# Mutations in a minibinder against a CHRD domain-containing protein

The target was a CHRD domain-containing protein from Sphingomonadales, and the sequence used may represent a single domain. Its binding site combined β-strands, a proline-containing loop and the start of a helix.

Target sequence: MNRKLTFTLVSLTGAAALAGCATLEEEAVDATSDTYNAMLTGANVVGGGGDPDGSARAEISVSDGFGQVCWEIKDVVGIDAPTSAHIHYGRAGTNGPPVFTLARSNEGNWQGCRDAREWTQNRLQGNPAEFYVQVHNAAYPNGAIRGQLAD

Starting 63-residue binder: MSDGFTIEELRSVYRPGDLTPDAPFPKDWLREFLAEYGSQYDRFSPEDRRLLDALREVYRARQ

Co-folded model of the target and the binder:
């Protein structure tokens, strides 16, 4: 009579590793690299031509590995209807070229996602303070409100 | 729907006369932009060609 049952054990090891890895990667992606913010004011427009009553907030995010930049401009106060908005390359106190357009959605919100040039994506992720958001309108064609990007 | 920042988008901000030799464009950005759009030069409108010519002068001034 054989009483030899299987001593094949052991299914206890998988759960801990999955939970740990998933948590760390999800938190790292969400917490460390994806979102940059700017506080937009008329006083920040270089040259002193901004709208003194104007303010807004801009959120910019960069997706890892896909080359997309997403934006939202919200809490817009004290300016006439915007006609355009861009991310510019320039440190505080300087003017620089636009490098990315922040378009309105079909619903009329200043919100969307679009592919960015590799230069823009890489520099923005490495050096957000070298970039600023600026909003224009008919009254302020050279810029109504502006703010530098930061982590 | 283009991938990245286009000549039409740049034209919405700048006219050719706004681009002086001291315009604060990064040299490596200009090189990449002009390499892409310069190859298509003959397909652009006269206005876009003038903008590209002005950017070429800014790039040359940085050399």
């Amino acid at each position: 009579m054989n009483r030899k049952l299987t001593f094949t054990l052991v299914s206890l090891t998988g759960a801990a590793a999955l939970a740990g890895c998933a948590t760390l990667e999800e938190e790292a992606v969400d917490a460390t690299s994806d979102t940059y913010n700017a506080m937009l004011t008329g006083a920040n427009v270089v040259g002193g031509g901004g709208d003194p009553d104007g303010s807004a907030r801009a959120e910019i995010s960069v997706s890892d590995g896909f080359g997309q930049v997403c934006w939202e401009i919200k809490d817009v106060v004290g300016i006439d209807a915007p006609t355009s908005a861009h991310i510019h390359y320039g440190r505080a106190g300087t003017n620089g070229p636009p490098v990315f357009t922040l378009a309105r959605s079909n619903e009329g919100n200043w919100q969307g996602c679009r592919d960015a040039r590799e230069w823009t994506q890489n520099r923005l992720q490495g050096n957000p303070a070298e970039f600023y958001v600026q909003v224009h309108n008919a009254a302020y064609p050279n810029g109504a409100i502006r703010g530098q990007l930061a982590d | 729907m283009s991938d990245g920042f286009t000549i039409e988008e740049l034209r919405s901000v700048y006219r050719p006369g706004d681009l002086t030799p001291d315009a604060p464009f990064p040299k490596d950005w200009l090189r990449e932009f002009l390499a892409e759009y310069g190859s298509q030069y003959d397909r652009f409108s006269p206005e876009d060609r003038r903008l590209l010519d002005a950017l070429r002068e800014v790039y040359r001034a940085r050399q």

In the starting model, binder F5 lay against target P98, V99 and F100, while binder V13, Y14, P24, F25 and P26 surrounded the target's G96–P98 stretch. Binder P26, D28, W29 and E32 met target W119. Polar links joined binder G4 to target R114 and D115, binder E9 to target T101 and R114, and binder E36 and Y37 to target R117.

All structures and effects described here were predicted, and none rests on a binding measurement. A script chose the binder mutations, and each candidate was built from and compared with the best design so far, called the reference.

## Candidate 1: D28I + W29L

D28I + W29L decreased predicted affinity, and the starting design remained the reference. In binder helix 2, D28 had formed a hydrogen bond with target W119 and a salt bridge with target R123, while W29 had rested against target V99 and W119. Isoleucine cannot make those polar bonds, and leucine offers less surface than tryptophan. Either loss could have mattered, but the candidate could not be placed reliably on the target.

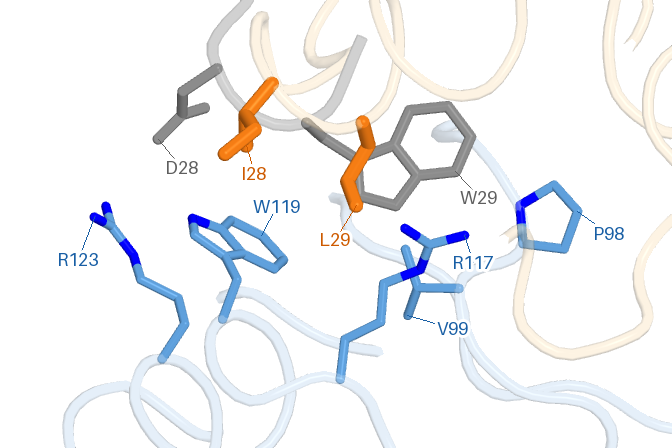
D28I + W29L near target V99, W119 and R123, with old side chains in gray, new ones in orange and target residues in blue. Only one of the repeated predictions is pictured each time, with dashes for its possible hydrogen bonds; the discussion ignores those that don't recur across predictions.

## Candidate 2: G4Q + F5L

With G4Q + F5L, predicted affinity was essentially unchanged, and the pair was not kept. In the binder's N-terminal loop, Q4 lay against target F100, R114 and D115, replacing the backbone hydrogen bonds of glycine. L5 preserved the contacts with target P98, V99 and F100 and the backbone bond to R117, suggesting that this hydrophobic patch did not strictly require an aromatic ring.

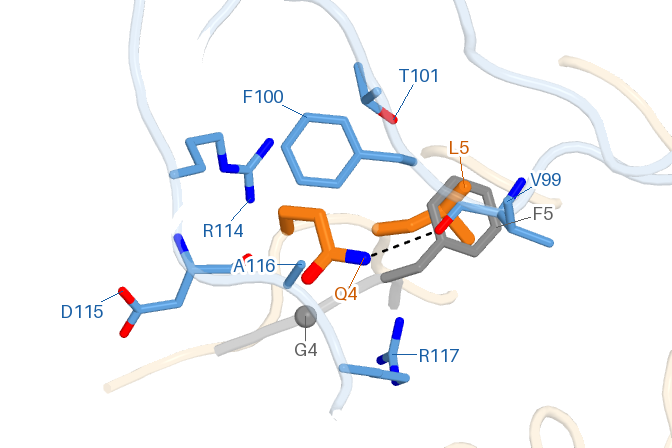
G4Q + F5L beside target V99, F100, R114, D115 and R117.

## Candidate 3: S2D + V13Q

S2D + V13Q made no appreciable difference to predicted affinity, so the reference stood. Binder S2 had lacked a steady partner, whereas D2 formed a salt bridge with target R114. In helix 1, Q13 only grazed target H86 and P98, where valine had sat against P98, and binder G4 lost its backbone bond to R114. The gains and losses may have cancelled.

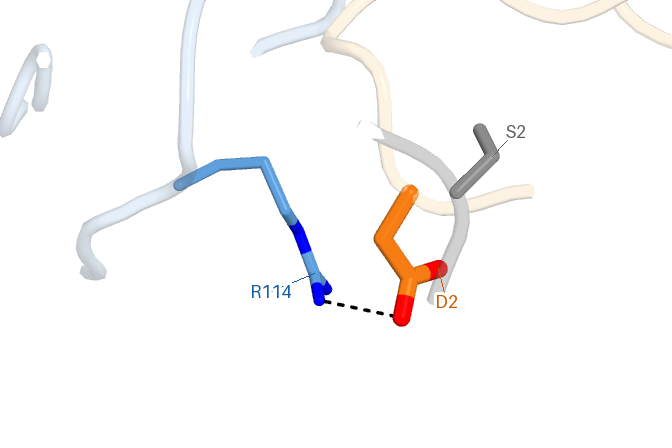
S2D with target R114.

## Candidate 4: G4W + P26Y

The pair G4W + P26Y lowered predicted affinity and was discarded. Binder G4 had bonded through its backbone to target R114 and D115, and loop residue P26 had nestled among target Y89, P97 and W119. No dependable binding arrangement emerged afterwards. The large aromatic side chains may have crowded the interface or reshaped loops that relied on the flexibility of glycine and the rigidity of proline.

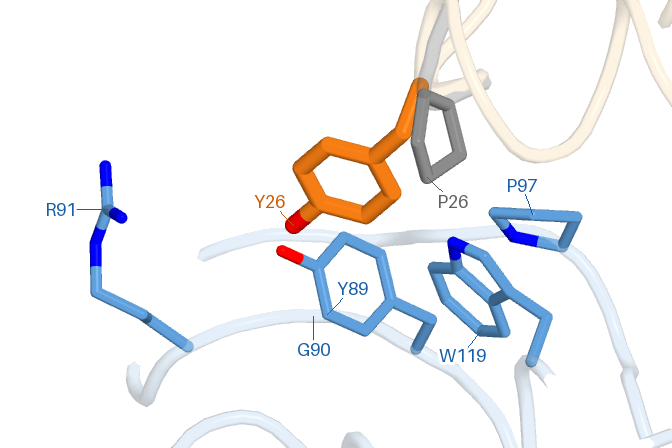
P26Y overlaid on the reference pose, near target Y89, P97 and W119.

## Candidate 5: F5D + P24I

After F5D + P24I, predicted affinity fell, and the starting design was retained. Binder F5 had covered target P98, V99 and F100, and loop residue P24 had touched target G96. The new contacts were uncertain. Burying a carboxylate against nonpolar side chains is costly, which made F5D a plausible cause, although a contribution from P24I could not be excluded.

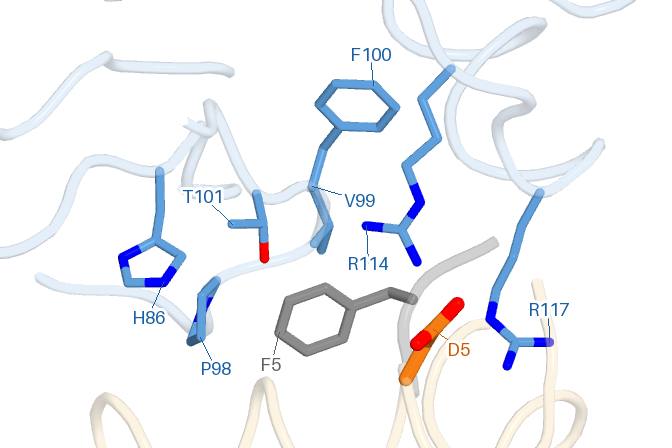
F5D overlaid on the reference pose, near target P98, V99 and F100.

## Candidate 6: D28S + R62K

D28S + R62K increased predicted affinity, and this candidate became the reference. Binder S28 still touched target W119 but gave up the aspartate's hydrogen bond to it and the salt bridge to target R123. Position 62, in binder helix 3, had no steady target contact before or after.

Nearby, binder W29 and E32 gained contact with target R117, and E32 exchanged its packing against W119 for a hydrogen bond to the backbone of target E118. The same E32 shift had occurred in candidates 2 and 3 without benefit, so the contacts did not readily explain the increase.

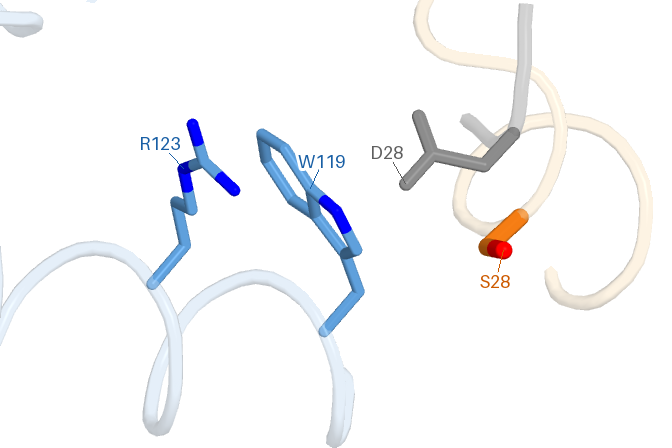
D28S with target W119 and R123.

## Candidate 7: S2K + G4N

Introducing S2K + G4N reduced predicted affinity, and neither mutation was carried forward. Like the serine before it, binder K2 only brushed target R114 and D115. N4 leaned on R114 but lacked the backbone hydrogen bonds that G4 had made with target T101 and D115. Binder F5 also lost target V99, and binder E9 lost its salt bridge to R114, consistent with a less well seated N-terminal loop.

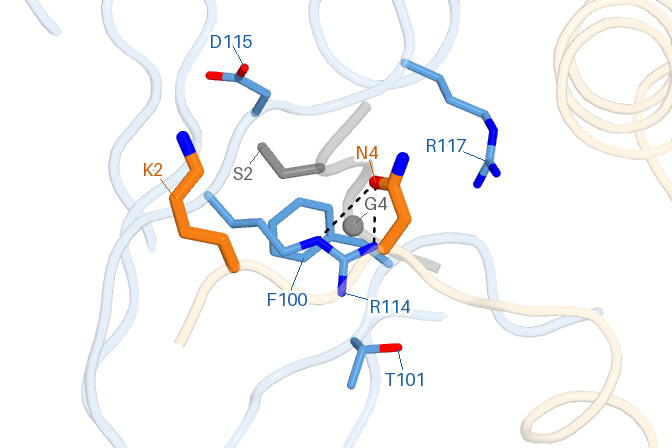
S2K + G4N beside target T101, R114 and D115.

## Candidate 8: Y14I + W29D

Y14I + W29D caused a large decrease in predicted affinity and was rejected. Binder loop residue Y14 had contacted target P98, and W29 had spanned target V99, R117 and W119. The model gave no trustworthy placement for the variant. Exchanging a broad indole ring for a small charged group probably removed important packing, though the loss of the tyrosine ring may have added to the effect.

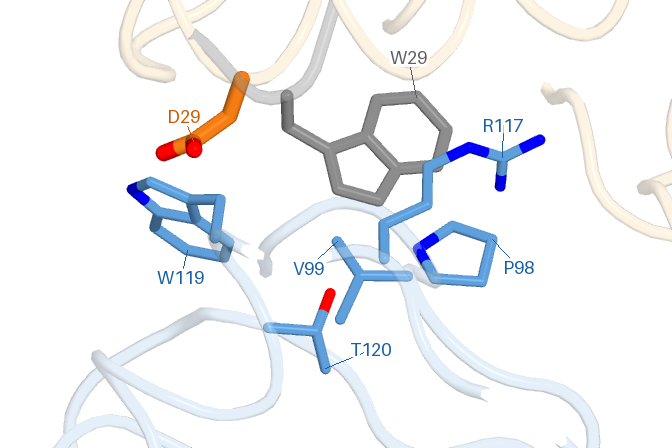
W29D overlaid on the reference pose, among target V99, R117 and W119.

## Candidate 9: G4D + W29M

For G4D + W29M, predicted affinity dropped sharply, leaving the reference in place. The resulting complex was too uncertain for contacts to be assigned. Methionine is hydrophobic but lacks the flat face that binder W29 had presented to target V99, R117 and W119. Aspartate at binder position 4 could also have disturbed the backbone bonds to target T101 and D115, or been repelled by D115.

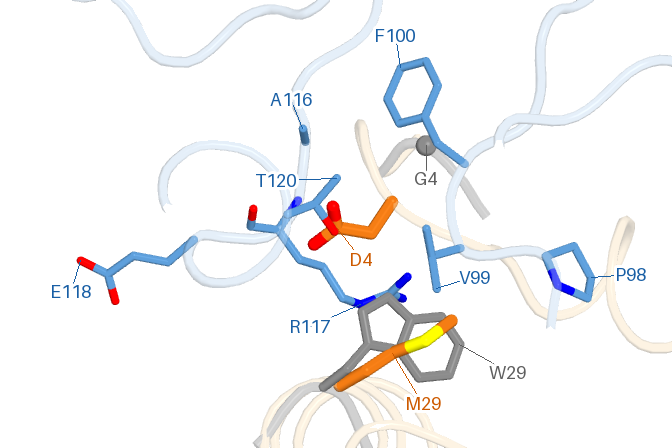
G4D + W29M overlaid on the reference pose, near target V99, F100 and R117.

## Candidate 10: F5E + E9I

The combination F5E + E9I decreased predicted affinity and was set aside. Binder F5 had contacted target H86, P98 and V99, while E9 in helix 1 had bonded to target T101 and R114. The variant adopted a different pose, with E5 lacking a steady partner and I9 lying against target Y89 and W119. Swapping the nonpolar and acidic character of these positions apparently left them mismatched with their former partners.

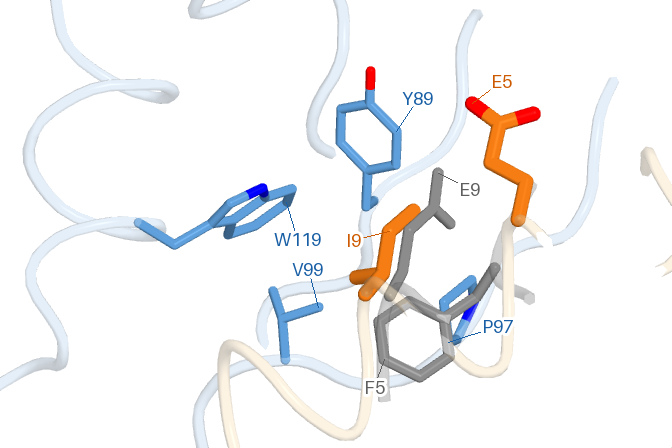
F5E + E9I near target Y89, P97, V99 and W119, with the reference binder overlaid on the candidate's pose.

## Candidate 11: S2R + E32M

S2R + E32M gave a much lower predicted affinity and was not adopted. Binder S2 had made only glancing contact with target R114 and D115. E32, in helix 2, had lain against target R117 and E118 and hydrogen bonded to the backbone of E118 and W119. Exposed amide groups at the start of a helix suit a carboxylate, and methionine is a poor substitute. This may explain the decrease, but the variant's pose was unresolved and S2R could have contributed.

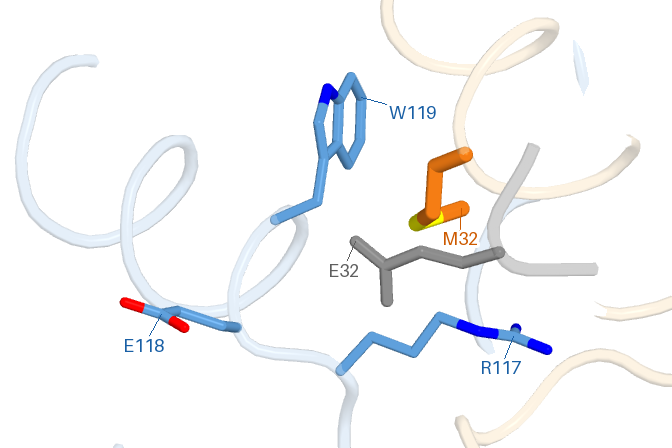
E32M with target R117, E118 and W119.

## Candidate 12: W29Y + E32S

With W29Y + E32S came a large decrease in predicted affinity, and the reference was kept. Both mutations shortened helix 2 side chains that had together engaged target V99 and R117–W119, and no reliable complex was obtained. Tyrosine remains aromatic and serine can still hydrogen bond, so size and reach may have mattered as much as chemical class. Their separate effects were unknown.

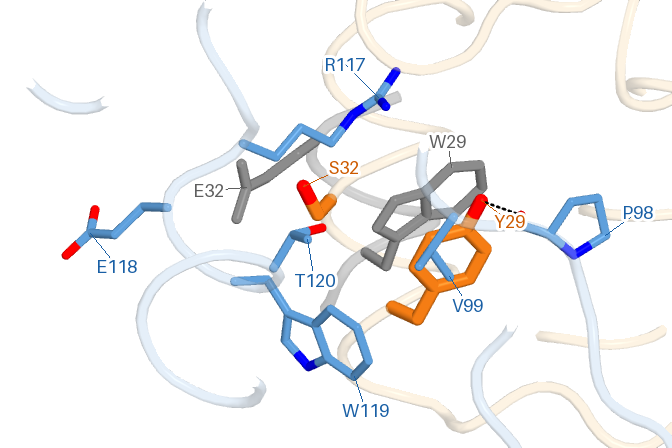
W29Y + E32S beside target V99, R117, E118 and W119.

## Candidate 13: F5M + L51I

F5M + L51I raised predicted affinity, and both mutations entered the reference. Binder M5 kept contact with target H86 and P98, exchanged V99 for F100 and lost the backbone bond to R117. Binder D3 gained contact with F100 and took over backbone pairing with target T101 from G4, while binder E9 turned from T101 to H86. The flexible methionine may have allowed the loop to resettle. Position 51 in helix 3 had no steady target contact in either form, but an indirect effect remained possible.

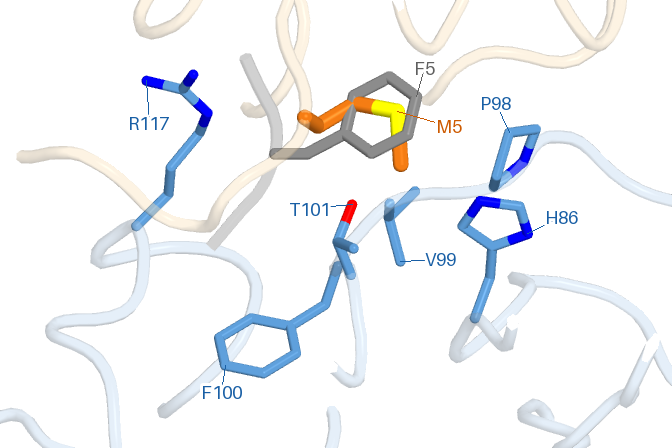
F5M among target H86, P98, V99 and F100.

## Candidate 14: S2R + M5I

S2R + M5I left predicted affinity about the same and was not carried forward. Binder I5 covered target P98, V99 and F100, where methionine had covered H86, P98 and F100, again suggesting tolerance for different nonpolar side chains. Binder R2 reached target D115, A116 and R117, and binder D3 gained hydrogen bonds to the R117 backbone and target T120. Repulsion between R2 and R117 may have offset these additions.

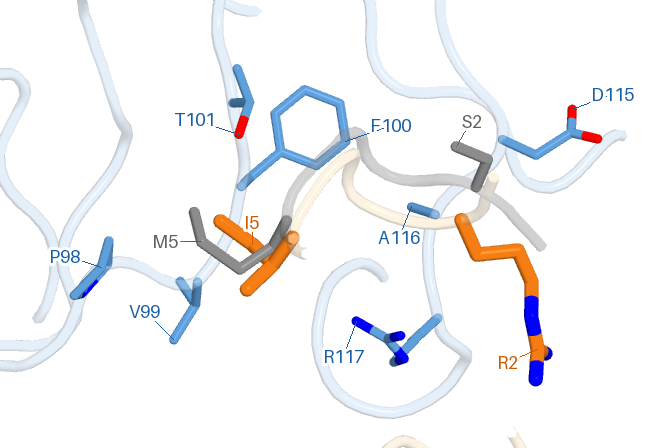
S2R + M5I beside target P98, V99, F100, D115 and R117.

## Candidate 15: M5F + E9D

With M5F + E9D, predicted affinity increased, giving a new reference. The restored binder F5 lay against target P98, V99 and F100 and regained its backbone bond to R117. Binder D9 hydrogen bonded to target T101, whereas E9 had engaged H86. Binder D3 moved from target F100 and T101 to R114 and the D115 backbone, and S2 met R117.

Because replacing F5 had also accompanied an increase in candidate 13, phenylalanine was not clearly preferable in itself. The shorter acid at position 9 may have suited T101, alone or together with F5.

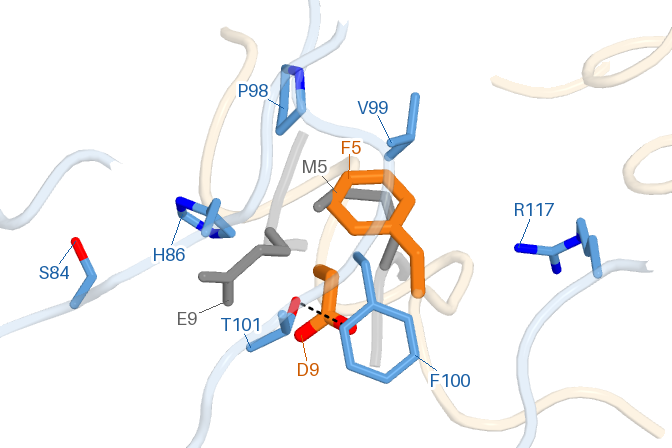
M5F + E9D near target H86, P98, F100, T101 and R117.

## Candidate 16: D3F + S12A

D3F + S12A decreased predicted affinity steeply and was dropped. Binder D3 had rested against target R114 and hydrogen bonded to the backbone of D115, whereas S12 in helix 1 had no steady target contact. The variant could not be positioned with confidence. Loss of the small polar side chain at position 3 was the more direct explanation, although S12A was not tested alone.

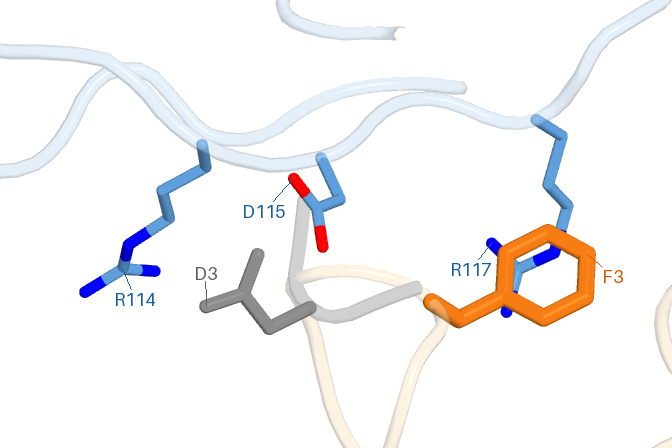
D3F overlaid on the reference pose, beside target R114, D115 and R117.

## Candidate 17: S28D + I51L

S28D + I51L, which restored two starting residues, increased predicted affinity and became the reference. Binder position 28 touched target W119 as either serine or aspartate, and position 51 still had no steady partner, so the contacts did not account for the gain. The opposite mutations had each been part of an earlier increase, suggesting that their effects depended on the surrounding sequence or were outweighed by the accompanying mutations.

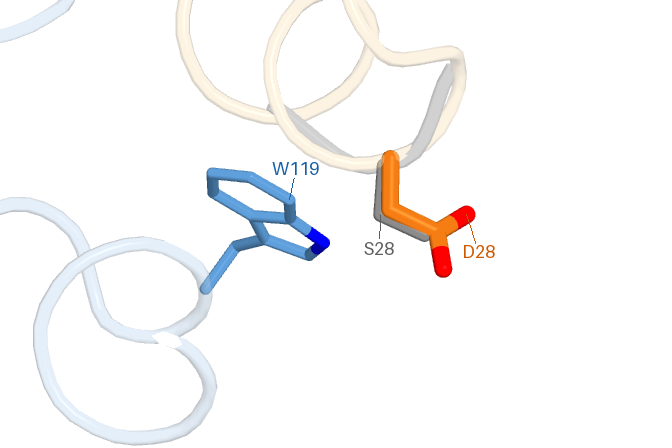
S28D with target W119.

## Candidate 18: D3T + F25N

Following D3T + F25N, predicted affinity was far lower, and the reference did not change. The binder took up another pose, in which T3 had no steady contact to replace those of D3 with target R114 and D115. Binder loop residue N25 touched target P98, whereas F25 had lain against P97. Aromatic rings pair well with proline, so losing either this pairing or the D3 hydrogen bond could have unsettled the earlier arrangement.

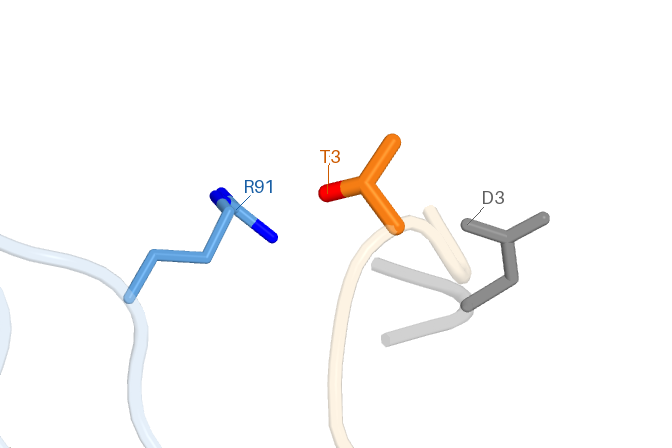
D3T near target R91, with the reference binder overlaid on the candidate's pose.

## Candidate 19: S2E + F25M

S2E + F25M produced a large decrease in predicted affinity and was not retained. The pose again differed from that of the reference. Binder E2 lost the serine's contact with target R117, while M25 touched target P98 as well as P97. Together with candidate 18, this suggested that position 25 benefited from a ring rather than hydrophobicity alone, although neither candidate isolated it.

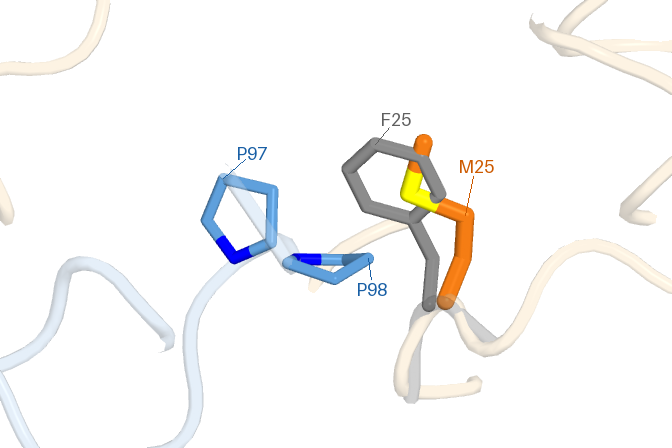
F25M near target P97 and P98, with the reference binder overlaid on the candidate's pose.

## Final design

Candidate 17 ranked highest overall.

Final sequence: MSDGFTIEDLRSVYRPGDLTPDAPFPKDWLREFLAEYGSQYDRFSPEDRRLLDALREVYRAKQ

Its predicted affinity was far higher than that of the starting design, and its interface was modelled with confidence. After the reversions at positions 5, 28 and 51, it differed from the start only by E9D + R62K. Of these, only D9 contacted the target, making it the likelier contributor, but the two were never assessed singly.

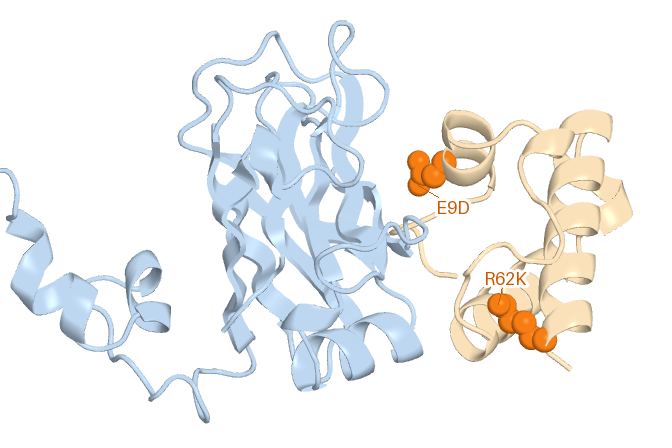
The final complex, with the target in pale blue, the binder in pale orange and the side chains changed by E9D + R62K as orange spheres.

## What this target wants from a binder

The predictions favored nonpolar cover over target P97–F100. Binder position 5 accepted phenylalanine, leucine, methionine or isoleucine, supported by V13 and Y14 against target P98 and by P24 and an aromatic F25 against P97. Around target R117–W119, they favored a compact P26, a broad W29, an E32 able to reach the backbone at the start of the target helix, and an E36 paired with R117. Along the target strands, the preferred binder residues were D3 near R114 and D115, G4 for backbone hydrogen bonds, and the short acid D9 at T101.

Binder position 28 accommodated serine or aspartate, and position 2 tolerated some variation. The predictions argued against an acid at position 5, replacement of F25, W29 or E32, and bulky aromatics at positions 3, 4 or 26. Because every candidate carried a pair of mutations, these preferences for individual positions remained inferences.